Antibody Fv variants against an LSM domain protein

A glutamate on a target loop stood out at this site, surrounded by the antibody's aromatic, polar and basic side chains. The target was an LSM domain protein from the Terrabacteria group, possibly a single domain of a longer chain. Nothing here was measured: the interfaces were generated by a model, and the effects on binding were predicted from them.

Target sequence: MKLWTYVDKNVRVILKNGKEFNGRVSGYDDEVANDNGEDCIYLDVGMELLYEFRESEIKSIEVLD

Starting Fv: VH: QVQLVQSGAEVKKPGASVKVSCKASGYTFTNHNINWVRQATGQGLEWMGWINPGSGKTGYAQKFQGRVTMTRNTSISTAYMELSSLRSEDTAVYYCARATFTEDGELLDYWGQGTTVTVSS VL: QSVLTQPPSVSAAPGQKVTISCSGSSSNIGSNGVSWYQQLPGTAPKLLIYDNNERPSGIPDRFSGSKSGTSATLGITGLQTGDEADYYCGTQEGPFSPYFVFGGGTKLTVL

The two are predicted to dock like this:
């Protein structure tokens, strides 16, 4: 999935384990820019909690705005 | 590789202030909070606070509220911690640490080498 | 005055196993994943375990973690003299805040 296209959008992220997180995509790192070896997004869910989700953990992303 | 490199050792007198820097590399600086943690000789780790480098927002442990200021300069990927009204009890090694939030919570995955601050008369 | 309680010290012989406990509350360990930090003498802490039982790359599988209720445990098998260090548990304080707390630390001596 094209994770960089979600930056600055309000989204619902559904993980493969069924957990859901709502927030604004605050950032993106490709596999070269991090030490996980895969693309990831950063989701600001409020309260300055910047959740890191790896592409392999994500089931779906729904744009809400 | 993720790396946090801190400024050098400081010697201060009581009542002065100290400002420690933490330069980040190997990742996108605004994607992670920076935490500050100190450790007096022979003592445990004491959490001081966090900064979000993107927003500039901070939160401090109650013990340090009013004496600590955490800032950053995103153009050089550097976080700062300033502690004022220094006392001998502030003698410690000060660490910066990068925070990551997983679905299960917060962890501190990379640490700076530490900055020794000595407060003596 | 540690929010999370650890034994101050543990010891065992090389090749043996030890566990280090970490006791907290519903607002920290009960609500959030636990991480463990190894501090070798004269060095900065290093992440050893996160999310209760996950190992970062490069951490051997003789280090393990678990959590039950408001308590967490670090397990170390096949003890080596190089494991002699201080060990800290840590976790997020509360479910909606980036505030963090540490245990008081446990000194591991390998005799």
């Amino acid at each position: 999935m094209k994770l960089w296209t979600y930056v600055d959008k309000n989204v619902r992220v559904i993980l493969k384990n069924g957990k859901e997180f709502n927030g604004r995509v605050s950032g993106y790192d490709d596999e070269v820019a991090n030490d996980n070896g895969e693309d990831c997004i950063y989701l600001d869910v409020g309260m300055e909690l910047l959740y890191e989700f790896r592409e392999s953990e994500i089931k779906s992303i729904e744009v809400l705005d | 590789q993720v790396q946090l490199v801190q400024s050098g050792a400081e010697v201060k007198k009581p009542g002065a202030s100290v400002k420690v820097s933490c330069k980040a590399s190997g990742y996108t600086f605004t994607n992670h909070n920076i935490n500050w943690v100190r450790q007096a000789t022979g003592q445990g780790l004491e959490w001081m606070g966090w900064i979000n480098p993107g927003s500039g927002k901070t939160g401090y442990a109650q013990k340090f509220q009013g004496r600590v200021t955490m800032t950053r300069n995103t153009s050089i990927s550097t976080a700062y911690m300033e502690l004022s009204s220094l006392r001998s009890e502030d003698t410690a090694v000060y660490y910066c640490a990068r925070a990551t939030f997983t679905e299960d919570g917060e962890l501190l995955d990379y640490w700076g080498q530490g900055t020794t601050v000595t407060v003596s008369s | 005055q540690s929010v999370l309680t650890q034994p101050p010290s543990v010891s065992a012989a090389p090749g043996q196993k030890v566990t280090i406990s970490c006791s907290g509350s519903s607002s920290n360990i009960g609500s959030n994943g636990v991480s463990w930090y190894q501090q070798l003498p004269g060095t900065a802490p290093k992440l050893l375990i996160y999310d209760n039982n996950e190992r970062p790359s490069g951490i051997p599988d003789r280090f393990s973690g678990s959590k039950s209720g408001t308590s967490a445990t670090l397990g170390i098998t096949g003890l080596q003299t190089g494991d002699e260090a201080d060990y800290y548990c840590g976790t997020q304080e509360g479910p909606f805040s980036p505030y963090f707390v540490f245990g008081g630390g446990t000194k591991l001596t390998v005799l």

Antibody residues carry H: for the heavy chain or L: for the light chain, and target residues have no prefix. Numbering is sequential along each chain.

That glutamate, E48, lay against H:W50, formed a salt bridge with H:K57, and hydrogen-bonded to H:N52, H:S55 and, through its backbone, H:N33. CDR-H1 also met D29 and Y42. CDR-H3 ran along the target strand from L49 to E52 and reached K19 with acidic side chains, while L:P98 of CDR-L3 rested on L49. This design served as the first lead.

Variant 1. H:D104S left the prediction essentially unchanged. The CDR-H3 aspartate had formed a salt bridge with K19, whereas serine found no lasting partner. The bridge seemed dispensable, perhaps because H:E103 also paired with that lysine. The starting design remained the current lead.

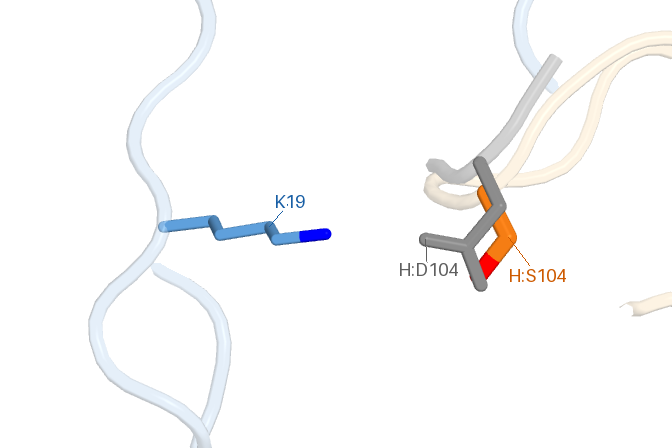
H:D104S beside target K19, with the old side chain in gray, the new one in orange and the target residue in blue. In every panel, a dashed line is a polar contact in that particular model; the description keeps to bonds found in a majority of the models.

Variant 2. L:F96L came out about level with the current lead and was not kept. The CDR-L3 phenylalanine had only grazed M47 and L49, and leucine settled against L49. Two leucines make a reasonable hydrophobic pair, but this one apparently added little.

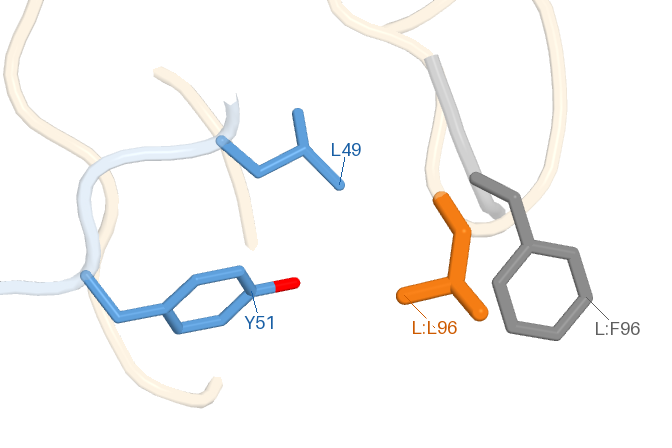
L:F96L with target L49 and Y51.

Variant 3. H:R98D was strongly disfavored by the calculation and was dropped. The arginine, at the base of CDR-H3, had made only marginal contact with D35, and the variant could not be placed reliably on the target. Aspartate may have repelled D35 or unsettled the base of the loop; so faint a contact did not by itself explain the loss.

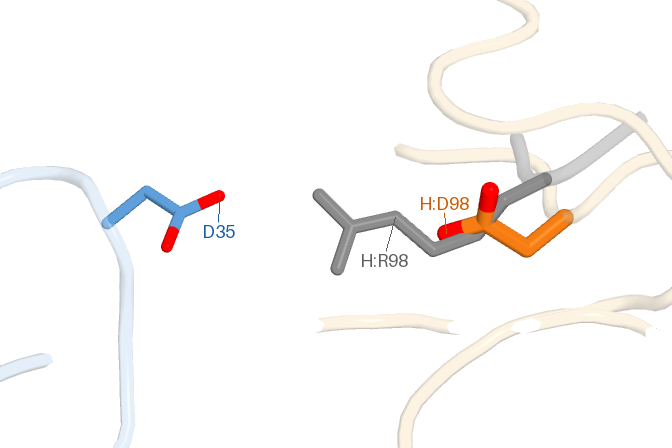
H:R98D with target D35.

Variant 4. L:S97A made no appreciable difference to the prediction. Serine in CDR-L3 had brushed L49, and alanine brushed both M47 and L49. The hydroxyl appeared to do little at this hydrophobic edge, and the current lead stood.

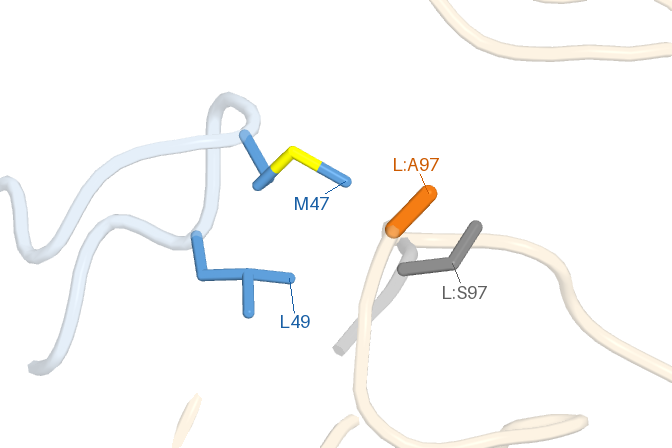
L:S97A alongside target M47 and L49.

Variant 5. H:N52K gave a large predicted loss and was discarded. The CDR-H2 asparagine had hydrogen-bonded to E48; with lysine, no dependable binding arrangement emerged. Although lysine complements glutamate in charge, H:K57 already supplied that charge, and another long cation may have crowded the group around E48.

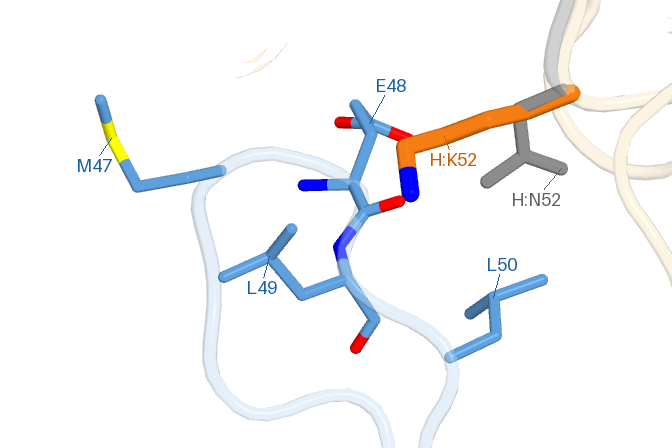
H:N52K laid onto the earlier design's pose, with target M47, E48, L49 and L50.

Variant 6. H:T100P came out far behind in the prediction and was not kept. Threonine had lain against E52, and the proline variant's placement was uncertain. Proline restricts the backbone, so it may have bent CDR-H3 just where the next residue, H:F101, made a main-chain hydrogen bond with E52.

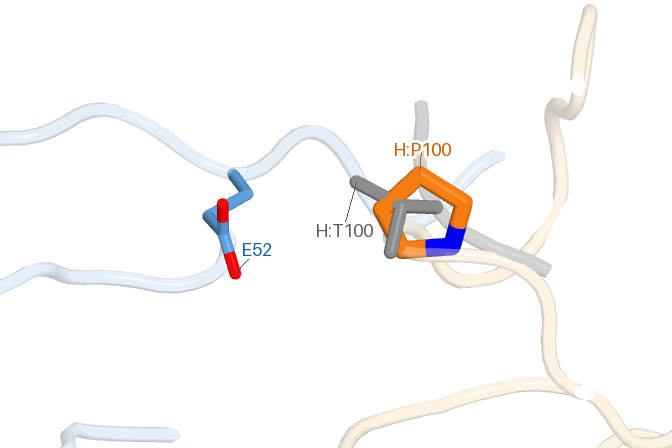
H:T100P superimposed on the earlier design's pose, with target E52.

Variant 7. For H:F101W, the predicted effect was negative. Tryptophan preserved the phenylalanine's packing against L49, L50 and Y51, as well as the backbone bond to E52, so the contacts offered no explanation. The larger ring may have fitted less comfortably along the strand. Phenylalanine stayed in the current lead.

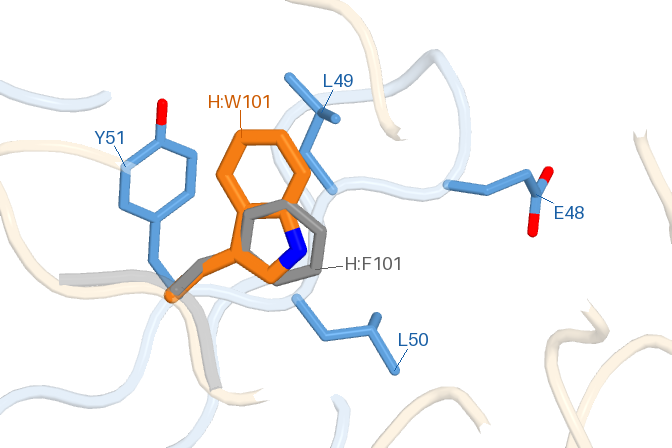
H:F101W with target E48, L49, L50 and Y51.

Variant 8. H:N33Y was roughly neutral in the calculation and was not adopted. Tyrosine kept this CDR-H1 position's hydrogen bond to the E48 backbone and added packing against E48 and L50. Elsewhere, the H:T28 backbone bonded to D29, H:N31 bonded to the Y28 backbone, and L:F96 met M47. However, H:N52 and H:S55 lost their hydrogen bonds to E48, and the changes may have cancelled out.

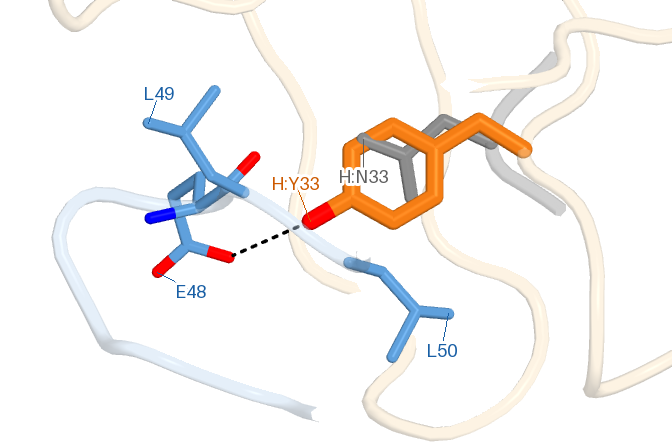
H:N33Y with target E48, L49 and L50.

Variant 9. The calculation heavily disfavored H:N31D, and the current lead stood. The CDR-H1 asparagine had hydrogen-bonded to D29 and leaned on Y42; the variant yielded no trustworthy complex. Aspartate has nearly the same shape but lacks the amide donor, so a hydrogen bond had plausibly become a repulsion between carboxylates.

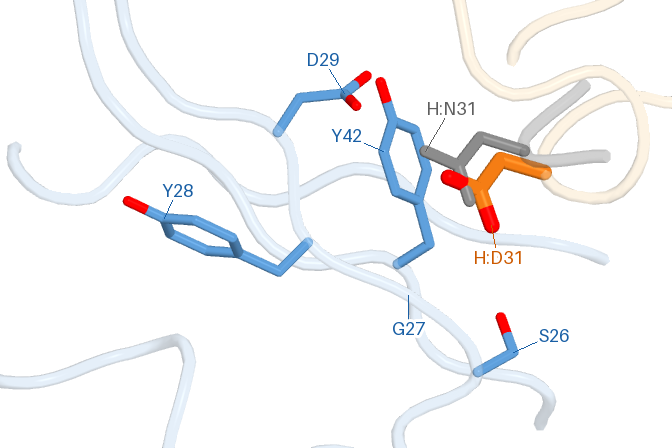
H:N31D with target S26, G27, Y28, D29 and Y42.

Variant 10. H:F101R + H:E103D produced a predicted gain and became the current lead. Arginine retained the packing against L49 and Y51 and the backbone bond to E52, gave up L50, and added a hydrogen bond to Y51. Aspartate kept the glutamate's contacts with L15 and F21, its hydrogen bond to N17 and its salt bridge with K19, and still sat near the like charge of E57. It also packed against K19 and gained a backbone hydrogen bond to it. The shorter acid may have seated CDR-H3 more snugly, while arginine offered both a greasy stem and a polar tip, but neither mutation was tested alone.

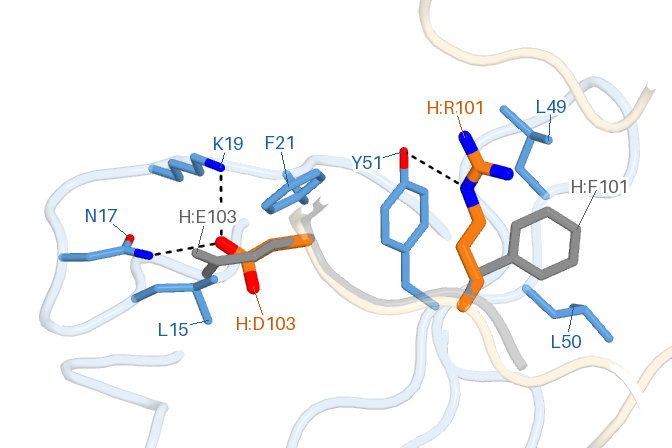
H:F101R + H:E103D with target L15, N17, K19, F21, L49, L50 and Y51.

Variant 11. H:N31R + L:S97E fell far behind the current lead in the prediction and was dropped. Arginine replaced the hydrogen bond to D29 with a salt bridge and lay against G27 as well as Y42. The light-chain glutamate lost serine's slight touch on L49. H:N33 also let go of the E48 backbone, and packing was lost between H:Y110 and D35 and between L:P98 and L49. Accommodating the pair may have shifted the antibody, though the cost could not be assigned to either mutation.

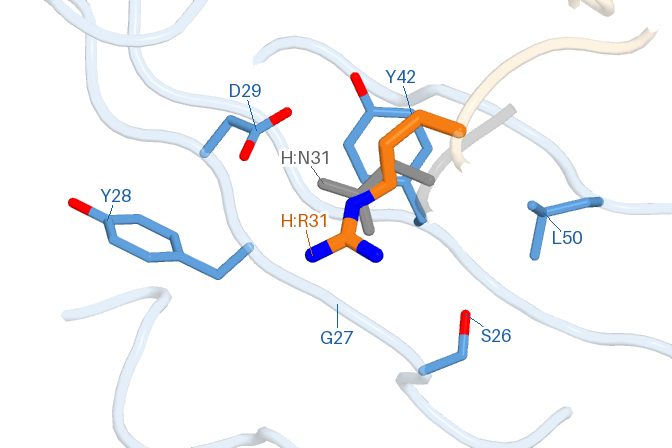
H:N31R with target G27, D29, Y42 and nearby residues.

Variant 12. L:F96L, now on the new lead, again had no clear predicted effect. Phenylalanine had skimmed L49 and Y51, and leucine made firmer contact with L49. Either hydrophobic side chain seemed adequate, and the mutation was not carried forward.

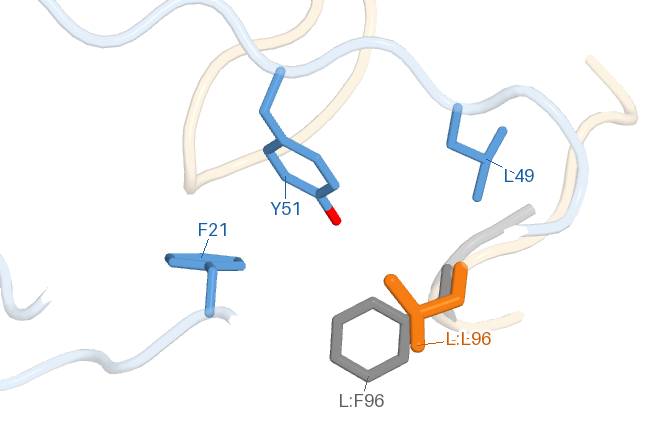
L:F96L with target F21, L49 and Y51.

Variant 13. H:N52G + H:D103I brought a predicted loss and was set aside. Glycine removed the hydrogen bond to E48. Isoleucine lay against F21 and F53 but lost the aspartate's contacts with L15, N17 and K19. Also gone were the H:D104 salt bridge with K19, the H:R101 hydrogen bond to Y51 and the packing of H:V2 against D35. Stripping polar partners from both regions probably mattered, although each mutation's share was unresolved.

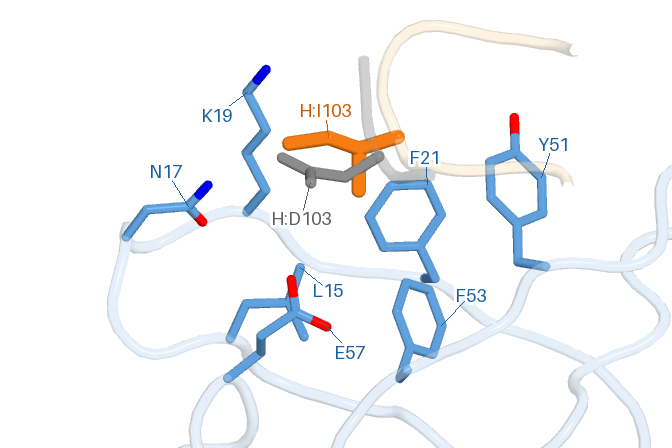
H:D103I with target N17, K19, F21, F53 and nearby residues.

Variant 14. H:D103F was disfavored by the calculation, so aspartate stayed. The ring packed against L15, K19, F21 and E57, but the hydrogen bonds to N17 and K19 and the salt bridge disappeared. H:V2 again left D35, and H:R101 lost its bond to Y51. This single mutation suggested that the acid's polar bonds were worth more than added hydrophobic surface, even with E57 close by.

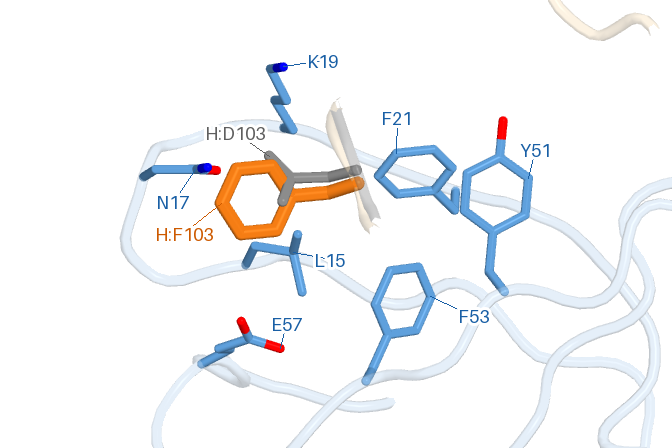
H:D103F with target L15, N17, K19, F21, E57 and nearby residues.

Variant 15. With H:T102L, the prediction hardly moved, and the current lead was retained. Threonine had just reached Y51, and leucine only grazed Y51 and E52. The H:D103 backbone bond and the H:D104 salt bridge to K19 both vanished, suggesting that neither was essential.

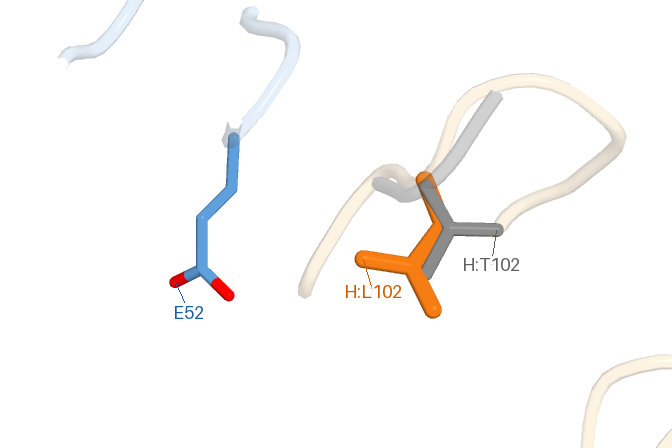
H:T102L with target E52.

Variant 16. L:P95I came out ahead in the prediction and joined the current lead. Neither proline nor isoleucine at this CDR-L3 position held any steady contact with the target. Its neighbor L:F96 now packed against L49, while H:R101 lost its hydrogen bond to Y51. Removing proline may have let the loop sit more favorably, but no direct contact accounted for the gain.

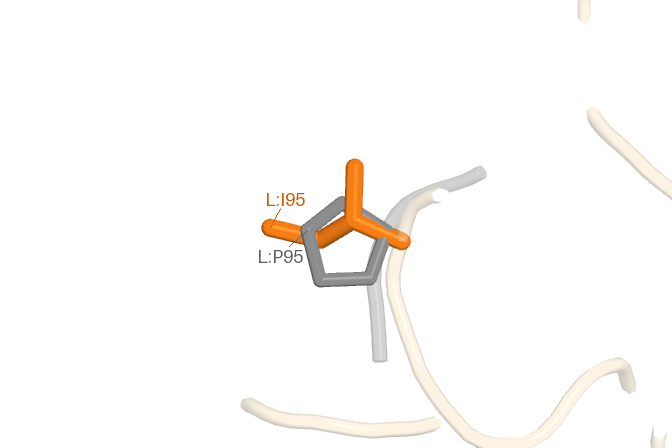
L:P95I, with no target residue close enough to be drawn.

Variant 17. The predicted effect of H:N33K was strongly negative, and it was discarded. Asparagine had hydrogen-bonded to the E48 backbone, whereas the lysine variant had no reliable placement. Since tyrosine had been tolerated here in the starting design, size alone was an unlikely cause. As at H:N52, an added positive charge may have been hard to accommodate among the residues around E48.

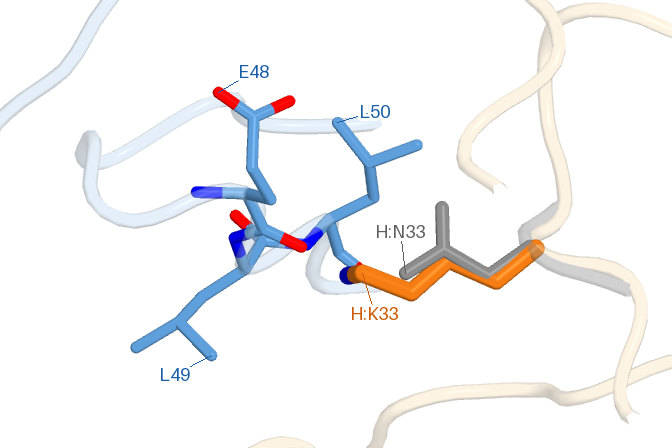
H:N33K laid onto the earlier design's pose, with target E48, L49 and L50.

Variant 18. L:Y99D was favored by the calculation and was carried forward. This CDR-L3 position had no persistent target contact before or after. Elsewhere, H:R101 regained its hydrogen bond to Y51 and L:P98 came against E48, while H:R98 lost a salt bridge it had by then formed with D35, and L:F96 no longer packed against L49. The benefit was presumably indirect, perhaps through loop positioning, and these mixed changes did not settle its cause.

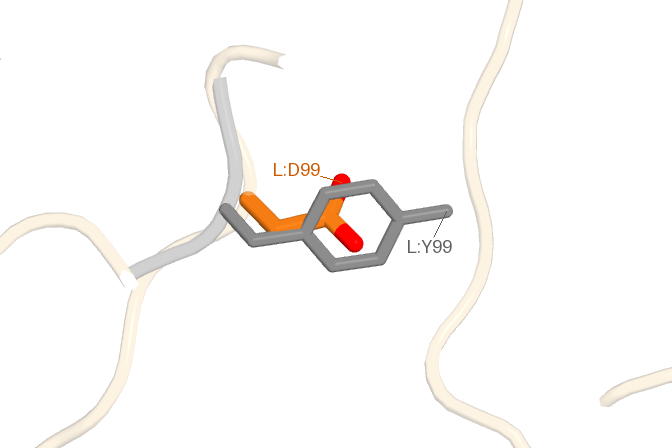
L:Y99D, with no target residue near enough to be shown.

The best design overall carried H:F101R + H:E103D + L:P95I + L:Y99D. It came out far ahead of the start in the prediction, and its interface was modelled with confidence.

Final Fv: VH: QVQLVQSGAEVKKPGASVKVSCKASGYTFTNHNINWVRQATGQGLEWMGWINPGSGKTGYAQKFQGRVTMTRNTSISTAYMELSSLRSEDTAVYYCARATRTDDGELLDYWGQGTTVTVSS VL: QSVLTQPPSVSAAPGQKVTISCSGSSSNIGSNGVSWYQQLPGTAPKLLIYDNNERPSGIPDRFSGSKSGTSATLGITGLQTGDEADYYCGTQEGIFSPDFVFGGGTKLTVL

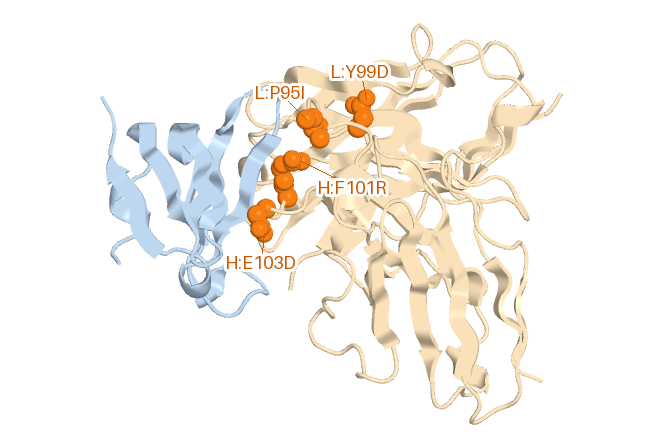
The whole final complex, with the target in pale blue, the antibody in pale orange and the side chains that differ from the start as orange spheres.

Against this target, the predictions favored an interface carried mainly by the heavy chain. Around E48, they favored neutral hydrogen-bonding side chains at H:N33, H:N52 and H:S55, alongside the ring of H:W50 and the charge of H:K57. D29 and Y42 were served by the polar set of H:T28, H:N31 and H:H32. Along the target strand, the preferred arrangement kept H:T100 against E52 and H:R101 across L49 to Y51, bonded backbone to backbone with E52. That arginine was favored together with a short acid, H:D103, facing N17 and K19. In CDR-L3, L:I95 and L:D99 gave predicted gains without steady contact, whereas modest swaps at L:F96, L:S97, H:T102 and H:D104 mattered little.

The predictions argued against lysine in place of H:N33 or H:N52, aspartate in place of H:N31 or H:R98, proline in place of H:T100, tryptophan at the position of H:R101, and a hydrophobic replacement for H:D103. Arginine in place of H:N31 was suspect too, though tested only in a pair. Acidic as much of this site was, the calculation favored well-placed hydrogen bonds and a fitting loop shape over simply adding positive charge.